# Reading a nanobody's interface with a DUF1311 protein

The starting design is a 119-residue nanobody (VHH), modelled against a mostly helical face of a DUF1311 domain-containing protein from Campylobacterota.

Target: MKKFLLLAIVSLAFADMKTSQIVAIDAIIQTYKSRLACLENNEANFCIDKFPLDQRSDTLAKTFAMSFPKAFYASKLQRDIKILEKQKLCFGRAVSEIEAKKCFNQF

Starting design: QVQLQESGGGLVQAGGSLRLSCAASGITIDGSLLAWYRQTPGKQRERIAIIKSEELTGYVDSVKGRFTISRDDAKNTMYLQMNSLIPEDTAVYYCNLIKLGVLDYDDFWGRGTQVTVSS

This is the structural model for those sequences.
Amino acid sequence: MKKFLLLAIVSLAFADMKTSQIVAIDAIIQTYKSRLACLENNEANFCIDKFPLDQRSDTLAKTFAMSFPKAFYASKLQRDIKILEKQKLCFGRAVSEIEAKKCFNQF
Amino acid sequence: QVQLQESGGGLVQAGGSLRLSCAASGITIDGSLLAWYRQTPGKQRERIAIIKSEELTGYVDSVKGRFTISRDDAKNTMYLQMNSLIPEDTAVYYCNLIKLGVLDYDDFWGRGTQVTVSS
């Protein structure tokens, strides 16, 4: 009983860690897709404010968008979404902590 | 350690041409944005050209049609072809590499090369 419960807790801890990474990645993907659609008719600063992530990354995103033409920010968002979708698939397939750790550095 | 080294600057007569090169070491240019800036004394550094790919470039109006930015990822080098030079093009020219991250970006700068256009 106790031994089985400890094995279940360890398995849940790994599943919770993997699920937590996938949820975080998905939140970023959805935000970036919303910004990309917003850019079709709006300025980049407006789109970042409408679809925020966190203060640090949003400050950097605004600095980028002020420094470079809008099309370059749109291109960066498209690139980042592709990287994140590959990373999400990597975590989805991982069956061990060693495999999951590789997903942080692979892309 | 990342280093960007400009070359190809110098003195040229108005109407002439120069080709600037920016060789990167310690970092690959593949996947980065690349830009040329110039600065005259007492003025802010101005971005004059930027490239992601053949399909995505940008120029300020004062150099359009005269300057061409290009990249050779195999040689880890960016170029600026400068044609029909005028004295107003006299400046220090800097290369800039923008390394893209998913949540951020970093940039790197060359030390600059002087271009002097005499009338």

Numbering runs sequentially along each chain, without an antibody scheme. All structures and outcomes here are computed, not measured.

Binder L33, I50, K52, L56, I98 and Y105 cover a patch formed by target F64, F68 and F72, while framework R47 hydrogen-bonds to the target's S67 backbone. CDR3 residues 100–102 make backbone hydrogen bonds with target Y32, K76 and R79. Each variant is compared with the baseline, the best design so far, and every substitution is in the binder.

## I51->T, I98->L, D104->Y

Is binding up, down or flat after these substitutions?

Prediction: Down. In the baseline, I98 rests on target F68, while I51 and D104 only graze the target. The variant has no reliable placement, and no single substitution can be blamed.

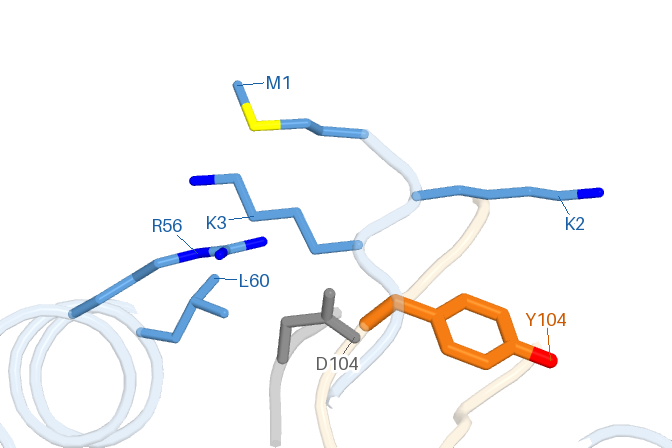
D104->Y with target M1, K2, K3, R56 and L60; old side chains are gray, new ones orange and target residues blue. The close-ups each come from a single predicted structure, whose polar contacts are dashed; the text follows the consensus of the predictions, so the two can differ.

## G58->I, I98->Q, L103->Y

Is binding increased, decreased or unchanged?

Prediction: Decreased. Glutamine puts a polar amide where I98 meets target F68, a plausible cost. However, L103 on target S57 and the peripheral G58 also change, and the new pose is uncertain.

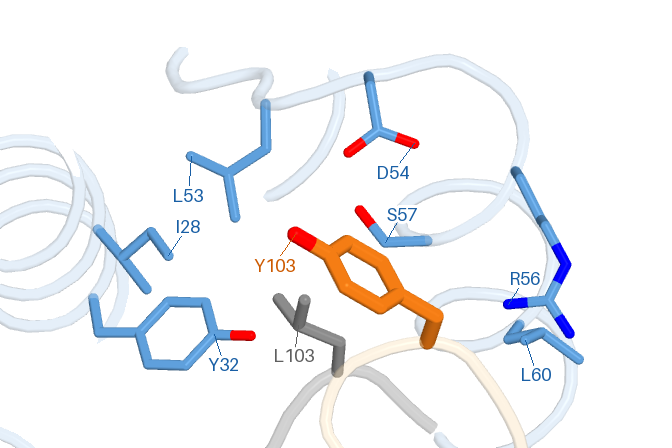
L103->Y overlaid on the baseline pose, near target Y32, R56 and S57.

## K52->Y

Does this variant retain less affinity than the baseline?

Prediction: Yes, less. K52 in CDR2 lies against target F72. Tyrosine could in principle stack there, but no dependable pose emerges, so the contacts leave the loss unexplained.

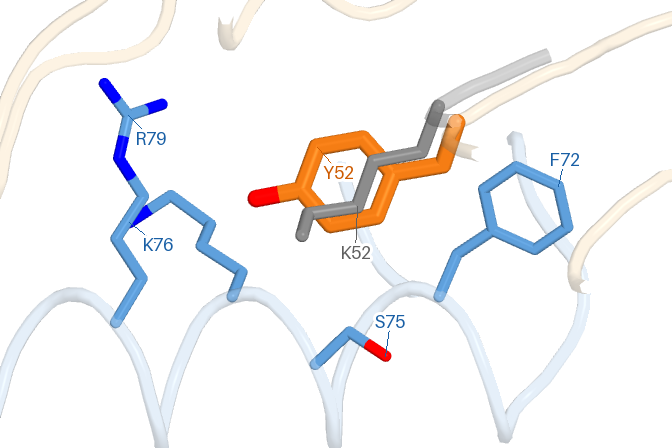
K52->Y with target F72, S75, K76 and R79.

## I98->Y

Does I98->Y leave binding unchanged?

Prediction: No, it goes down. The complex becomes uncertain, perhaps because isoleucine's compact, branched shape fits against target F68 better than a long phenol ring.

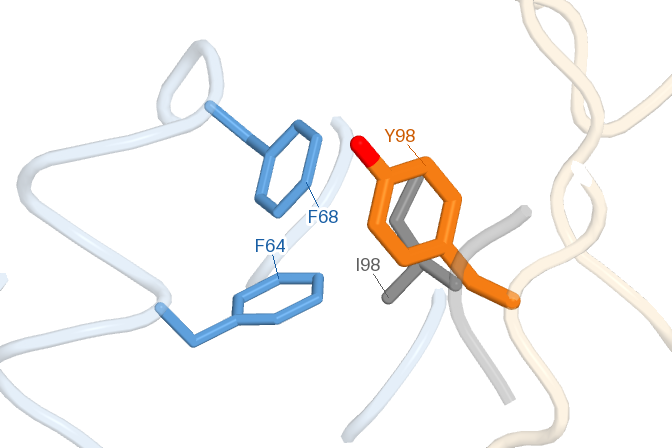
I98->Y with target F64 and F68.

## L56->H

Would L56->H likely compromise the binder's hold?

Prediction: Yes, likely. L56 covers target A71 and F72, a nonpolar surface that may suit polar histidine poorly. No clear pose is available to check this.

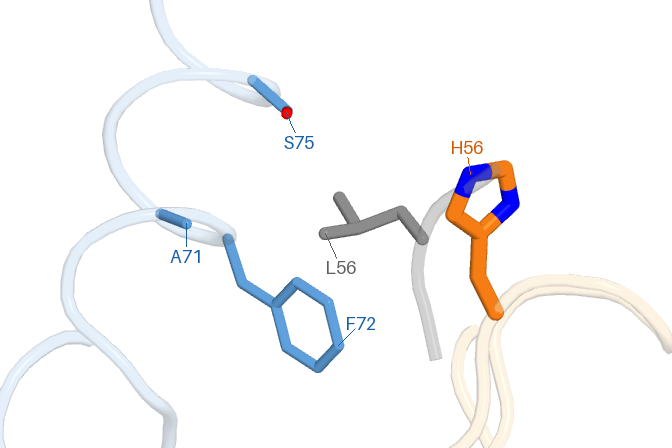
L56->H with target A71, F72 and S75.

## I51->Y, G58->N, L100->P

For binding, is this an upgrade or a downgrade?

Prediction: A downgrade, with no settled pose. L100 contacts target F64, K76 and R79, and its backbone bonds to R79. Proline might distort that stretch, although the two CDR2 substitutions could also contribute.

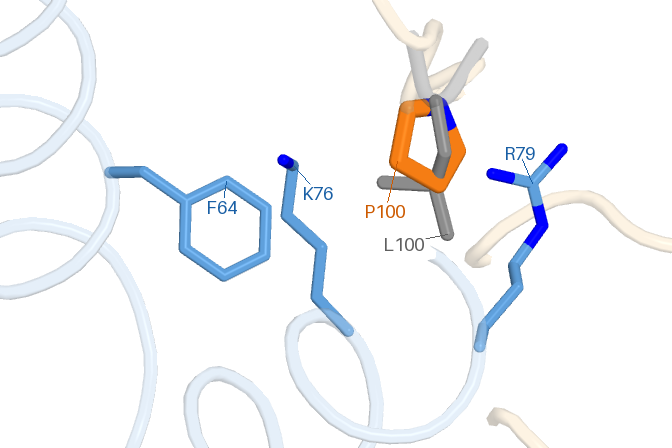
L100->P overlaid on the baseline pose, with target F64, K76 and R79.

## V102->W

Does V102->W send binding up, down or nowhere?

Prediction: Down. V102 nestles among target Y32, D80, I83 and L84, with backbone bonds to Y32 and K76. A rigid indole may not fit there, though the placement is too doubtful to tell.

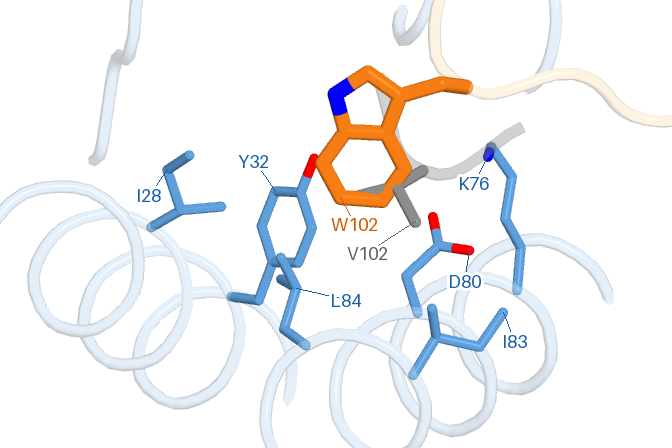
V102->W with target Y32, K76, D80, I83 and L84.

## K52->Y, L100->N, Y105->L

Do these substitutions increase binding, decrease it or leave it alone?

Prediction: They decrease it. L100 and Y105, both on target F64, change together, and K52->Y is already unfavorable alone. Without a trustworthy pose, their shares cannot be separated.

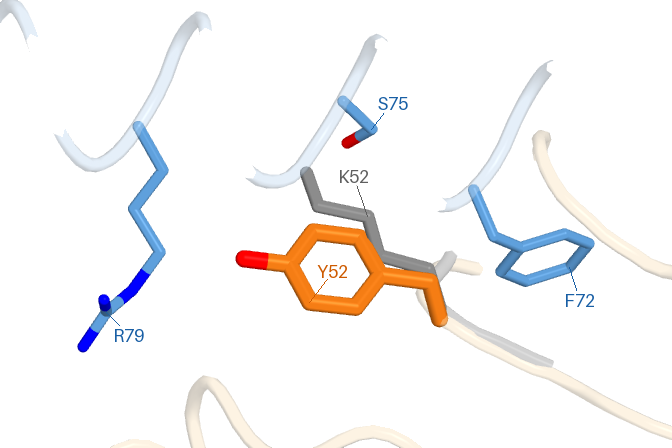
K52->Y overlaid on the baseline pose, with target F72, S75 and R79.

## I98->L, D104->I, Y105->F

Is less affinity retained here than in the baseline?

Prediction: Yes, less. The substitutions facing target F68 and F64 are conservative, while D104->I removes a charge at the interface's edge. The pose is unresolved and so is the cause.

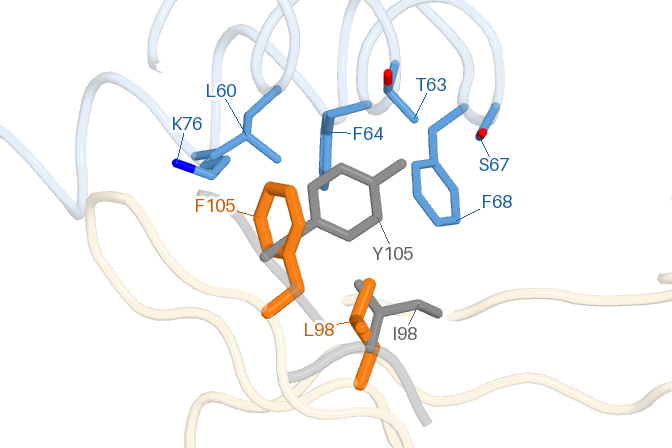
Y105->F and I98->L near target F64, S67 and F68.

## T57->V, I98->A, L103->Y

Does binding stay the same?

Prediction: No, it falls, and the docking is ambiguous. Alanine probably leaves target F68 less covered, but the changes at L103 and at T57, which just brushes target F72, cloud that reading.

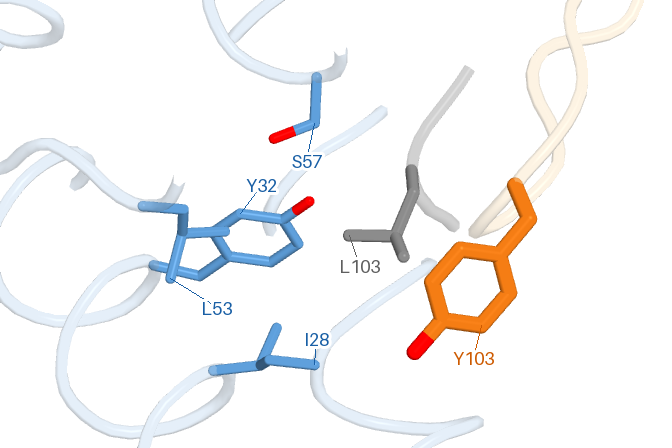
L103->Y overlaid on the baseline pose, with target I28, Y32, L53 and S57.

## L33->Y, L100->S, V102->R

Are these substitutions likely to loosen the hold?

Prediction: Unlikely; it probably tightens. Y33 in CDR1 keeps leucine's contacts with target F64 and F72 and adds F68, plausibly because its ring spans more of the patch. S100 keeps only target F64. R102 lies along target I28 and Y32, giving up valine's other contacts and its backbone bonds, while L103 gains a backbone bond to target R56. The gain belongs to the combination, which becomes the baseline.

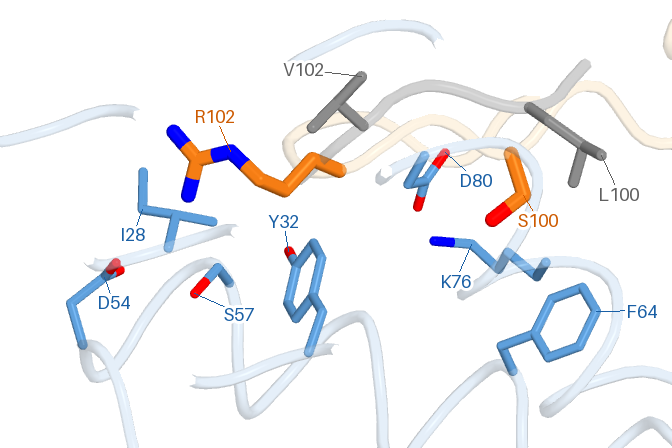
V102->R and L100->S near target I28, Y32, F64 and K76.

## K52->Y, S100->L, L103->I

Is this variant an upgrade or a downgrade for binding?

Prediction: A large downgrade. Replacing K52 removes a positive charge near target R79, and leucine returns to 100, yet no convincing pose results. L103, now bonded to target R56, changes too, so the cause stays open.

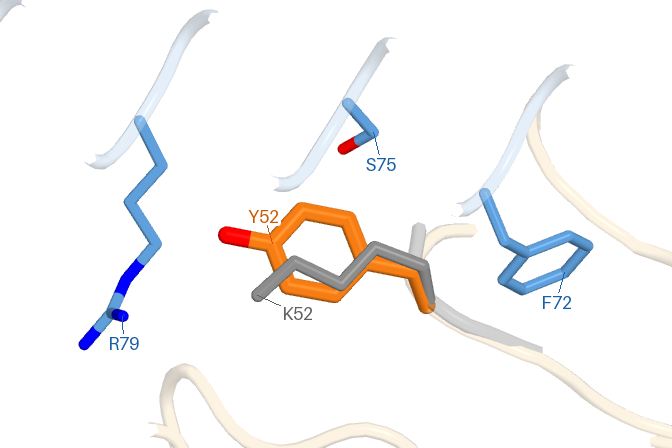
K52->Y with target F72, S75 and R79.

## G31->D, Y33->L, R102->V

Up, down or flat for binding?

Prediction: Down. D31 replaces glycine's backbone bond to target R79 with a salt bridge, V102 regains target D80, I83 and L84, and R47 settles on target F68. But L33 cannot reach F68, S100 leaves target F64, and L103 loses its bond to target R56. The losses apparently outweigh the gains.

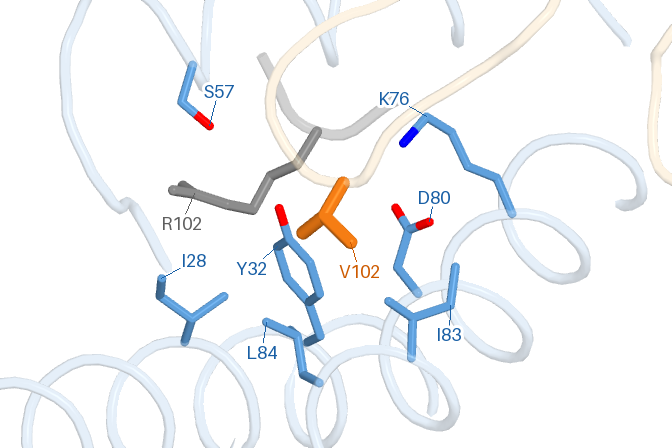
R102->V near target Y32, D80, I83 and L84.

## L103->I

Is the effect on binding an increase, a decrease or neither?

Prediction: A large decrease. L103 touches target S57 and bonds through its backbone to target R56. Isoleucine branches closer to the backbone and may disturb the loop, though the pose is indeterminate. This substitution could by itself explain the earlier loss with K52->Y and S100->L.

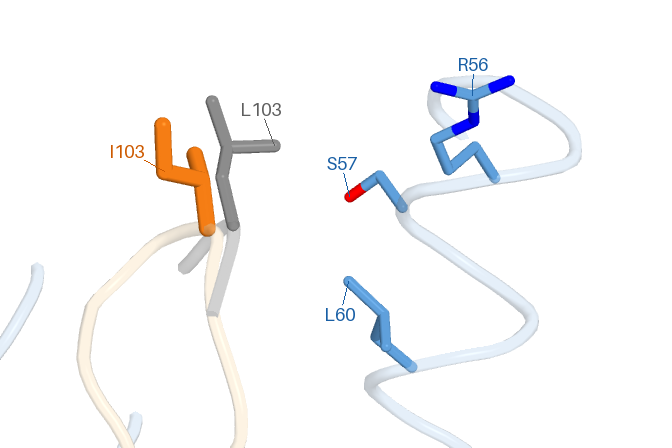
L103->I with target R56, S57 and L60.

## G101->Y

Does G101->Y leave less affinity than the baseline has?

Prediction: Yes, far less, with no credible placement. G101 makes a backbone bond to target K76, and that close approach may depend on glycine's small size and flexibility.

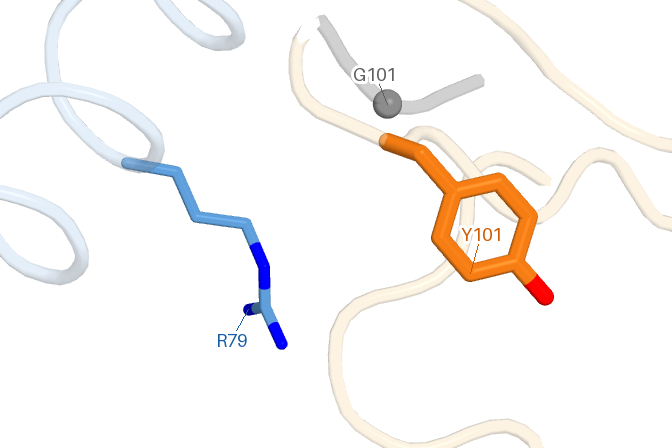
G101->Y with target R79.

## G31->D, K52->Y, S100->L

Do these substitutions leave binding as it is?

Prediction: No, it goes up. D31 forms a salt bridge with target R79, while Y52 keeps the contact with target F72 without lysine's charge near R79. L100 recovers its packing on target K76 and R79 and its backbone bond to R79. New hydrogen bonds join Y33 to the target's F72 backbone, G101 to target R79 and R102 to target K76. R102 leaves target I28 and Y32, and L103 loses its bond to target R56.

Better charge matching around R79 is a plausible reason, but no substitution is isolated, and K52->Y alone is unfavorable in the starting design. All three carry forward.

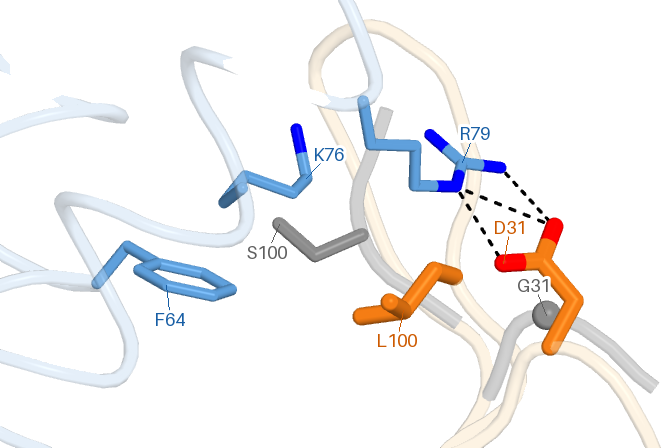
S100->L and G31->D with target F64, K76 and R79.

## L56->F, L100->P, R102->E

Would this combination likely weaken the hold?

Prediction: Yes, severely, leaving the pose in doubt. Proline may disrupt the backbone beside target R79, glutamate reverses the charge of a residue bonded to target K76 and Q87, and phenylalanine may crowd target A71. Any could be responsible.

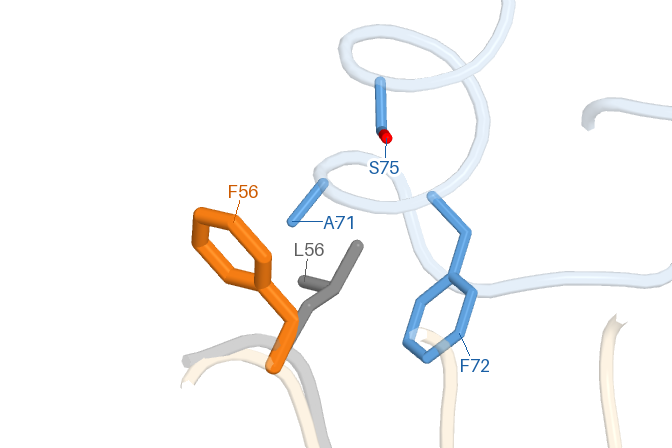
L56->F overlaid on the baseline pose, with target A71, F72 and S75.

## L56->F, G101->A, Y105->F

For binding, is this a step up or a step down?

Prediction: A large step down, with no firm placement. G101 now bonds to both target K76 and R79, so even a methyl group may intrude. That agrees with G101->Y, but the other two substitutions, both on the aromatic patch, prevent a firm attribution.

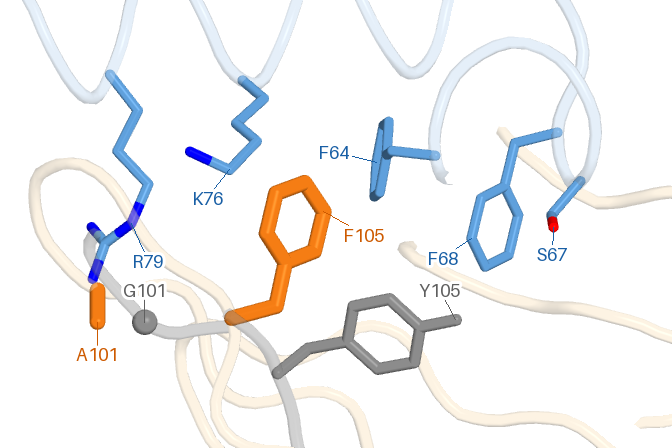
Y105->F and G101->A near target F64, F68, K76 and R79.

## G58->Y

Is binding up, down or flat after G58->Y?

Prediction: Up. Glycine only skims target F72, whereas Y58 rests against target P69. Aromatic rings pair well with proline, so the added packing probably explains the gain. Y58 is kept.

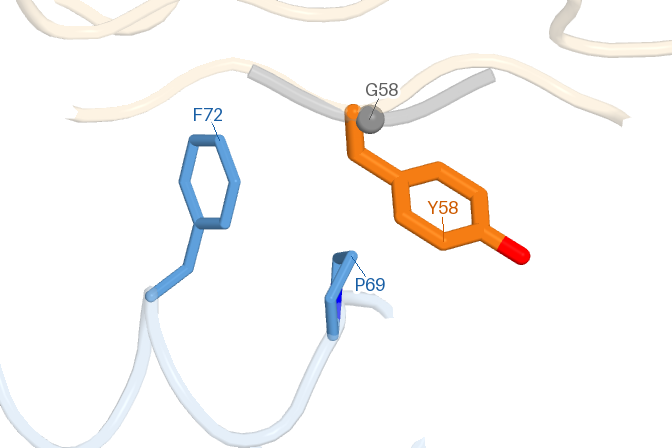
G58->Y with target P69 and F72.

## The resulting design

The best design carries G31->D, L33->Y, K52->Y, G58->Y and V102->R. Its predicted binding is far better than the start's, with moderate confidence in the modelled interface.

Final design: QVQLQESGGGLVQAGGSLRLSCAASGITIDDSYLAWYRQTPGKQRERIAIIYSEELTYYVDSVKGRFTISRDDAKNTMYLQMNSLIPEDTAVYYCNLIKLGRLDYDDFWGRGTQVTVSS

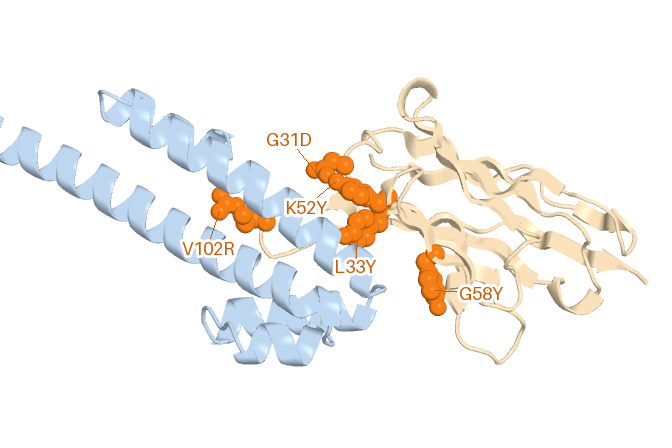
The final complex, with the target pale blue, the binder pale orange and side chains that differ from the start as orange spheres.

## What the target wants

The predictions favor broad nonpolar cover of target F64, F68 and F72, supplied by binder Y33, I50, L56, I98 and Y105, and extended to target P69 by Y58. Only Y58 shows a benefit in isolation. Binder R47 adds a hydrogen bond to the target's S67 backbone.

Around target K76 and R79, they favor backbone hydrogen bonds from binder L100, G101 and R102, with glycine keeping the loop close. Acidic D31 pairs with target R79, and R102 reaches target Q87. Tyrosine at binder 52 depends on context and is not among the final design's main contacts.

The predictions disfavor histidine at binder 56, tyrosine at 98 or 101, tryptophan at 102 and isoleucine at 103, each tested alone. Proline at 100 and other replacements of I98 are suspect, though they appear only in combinations.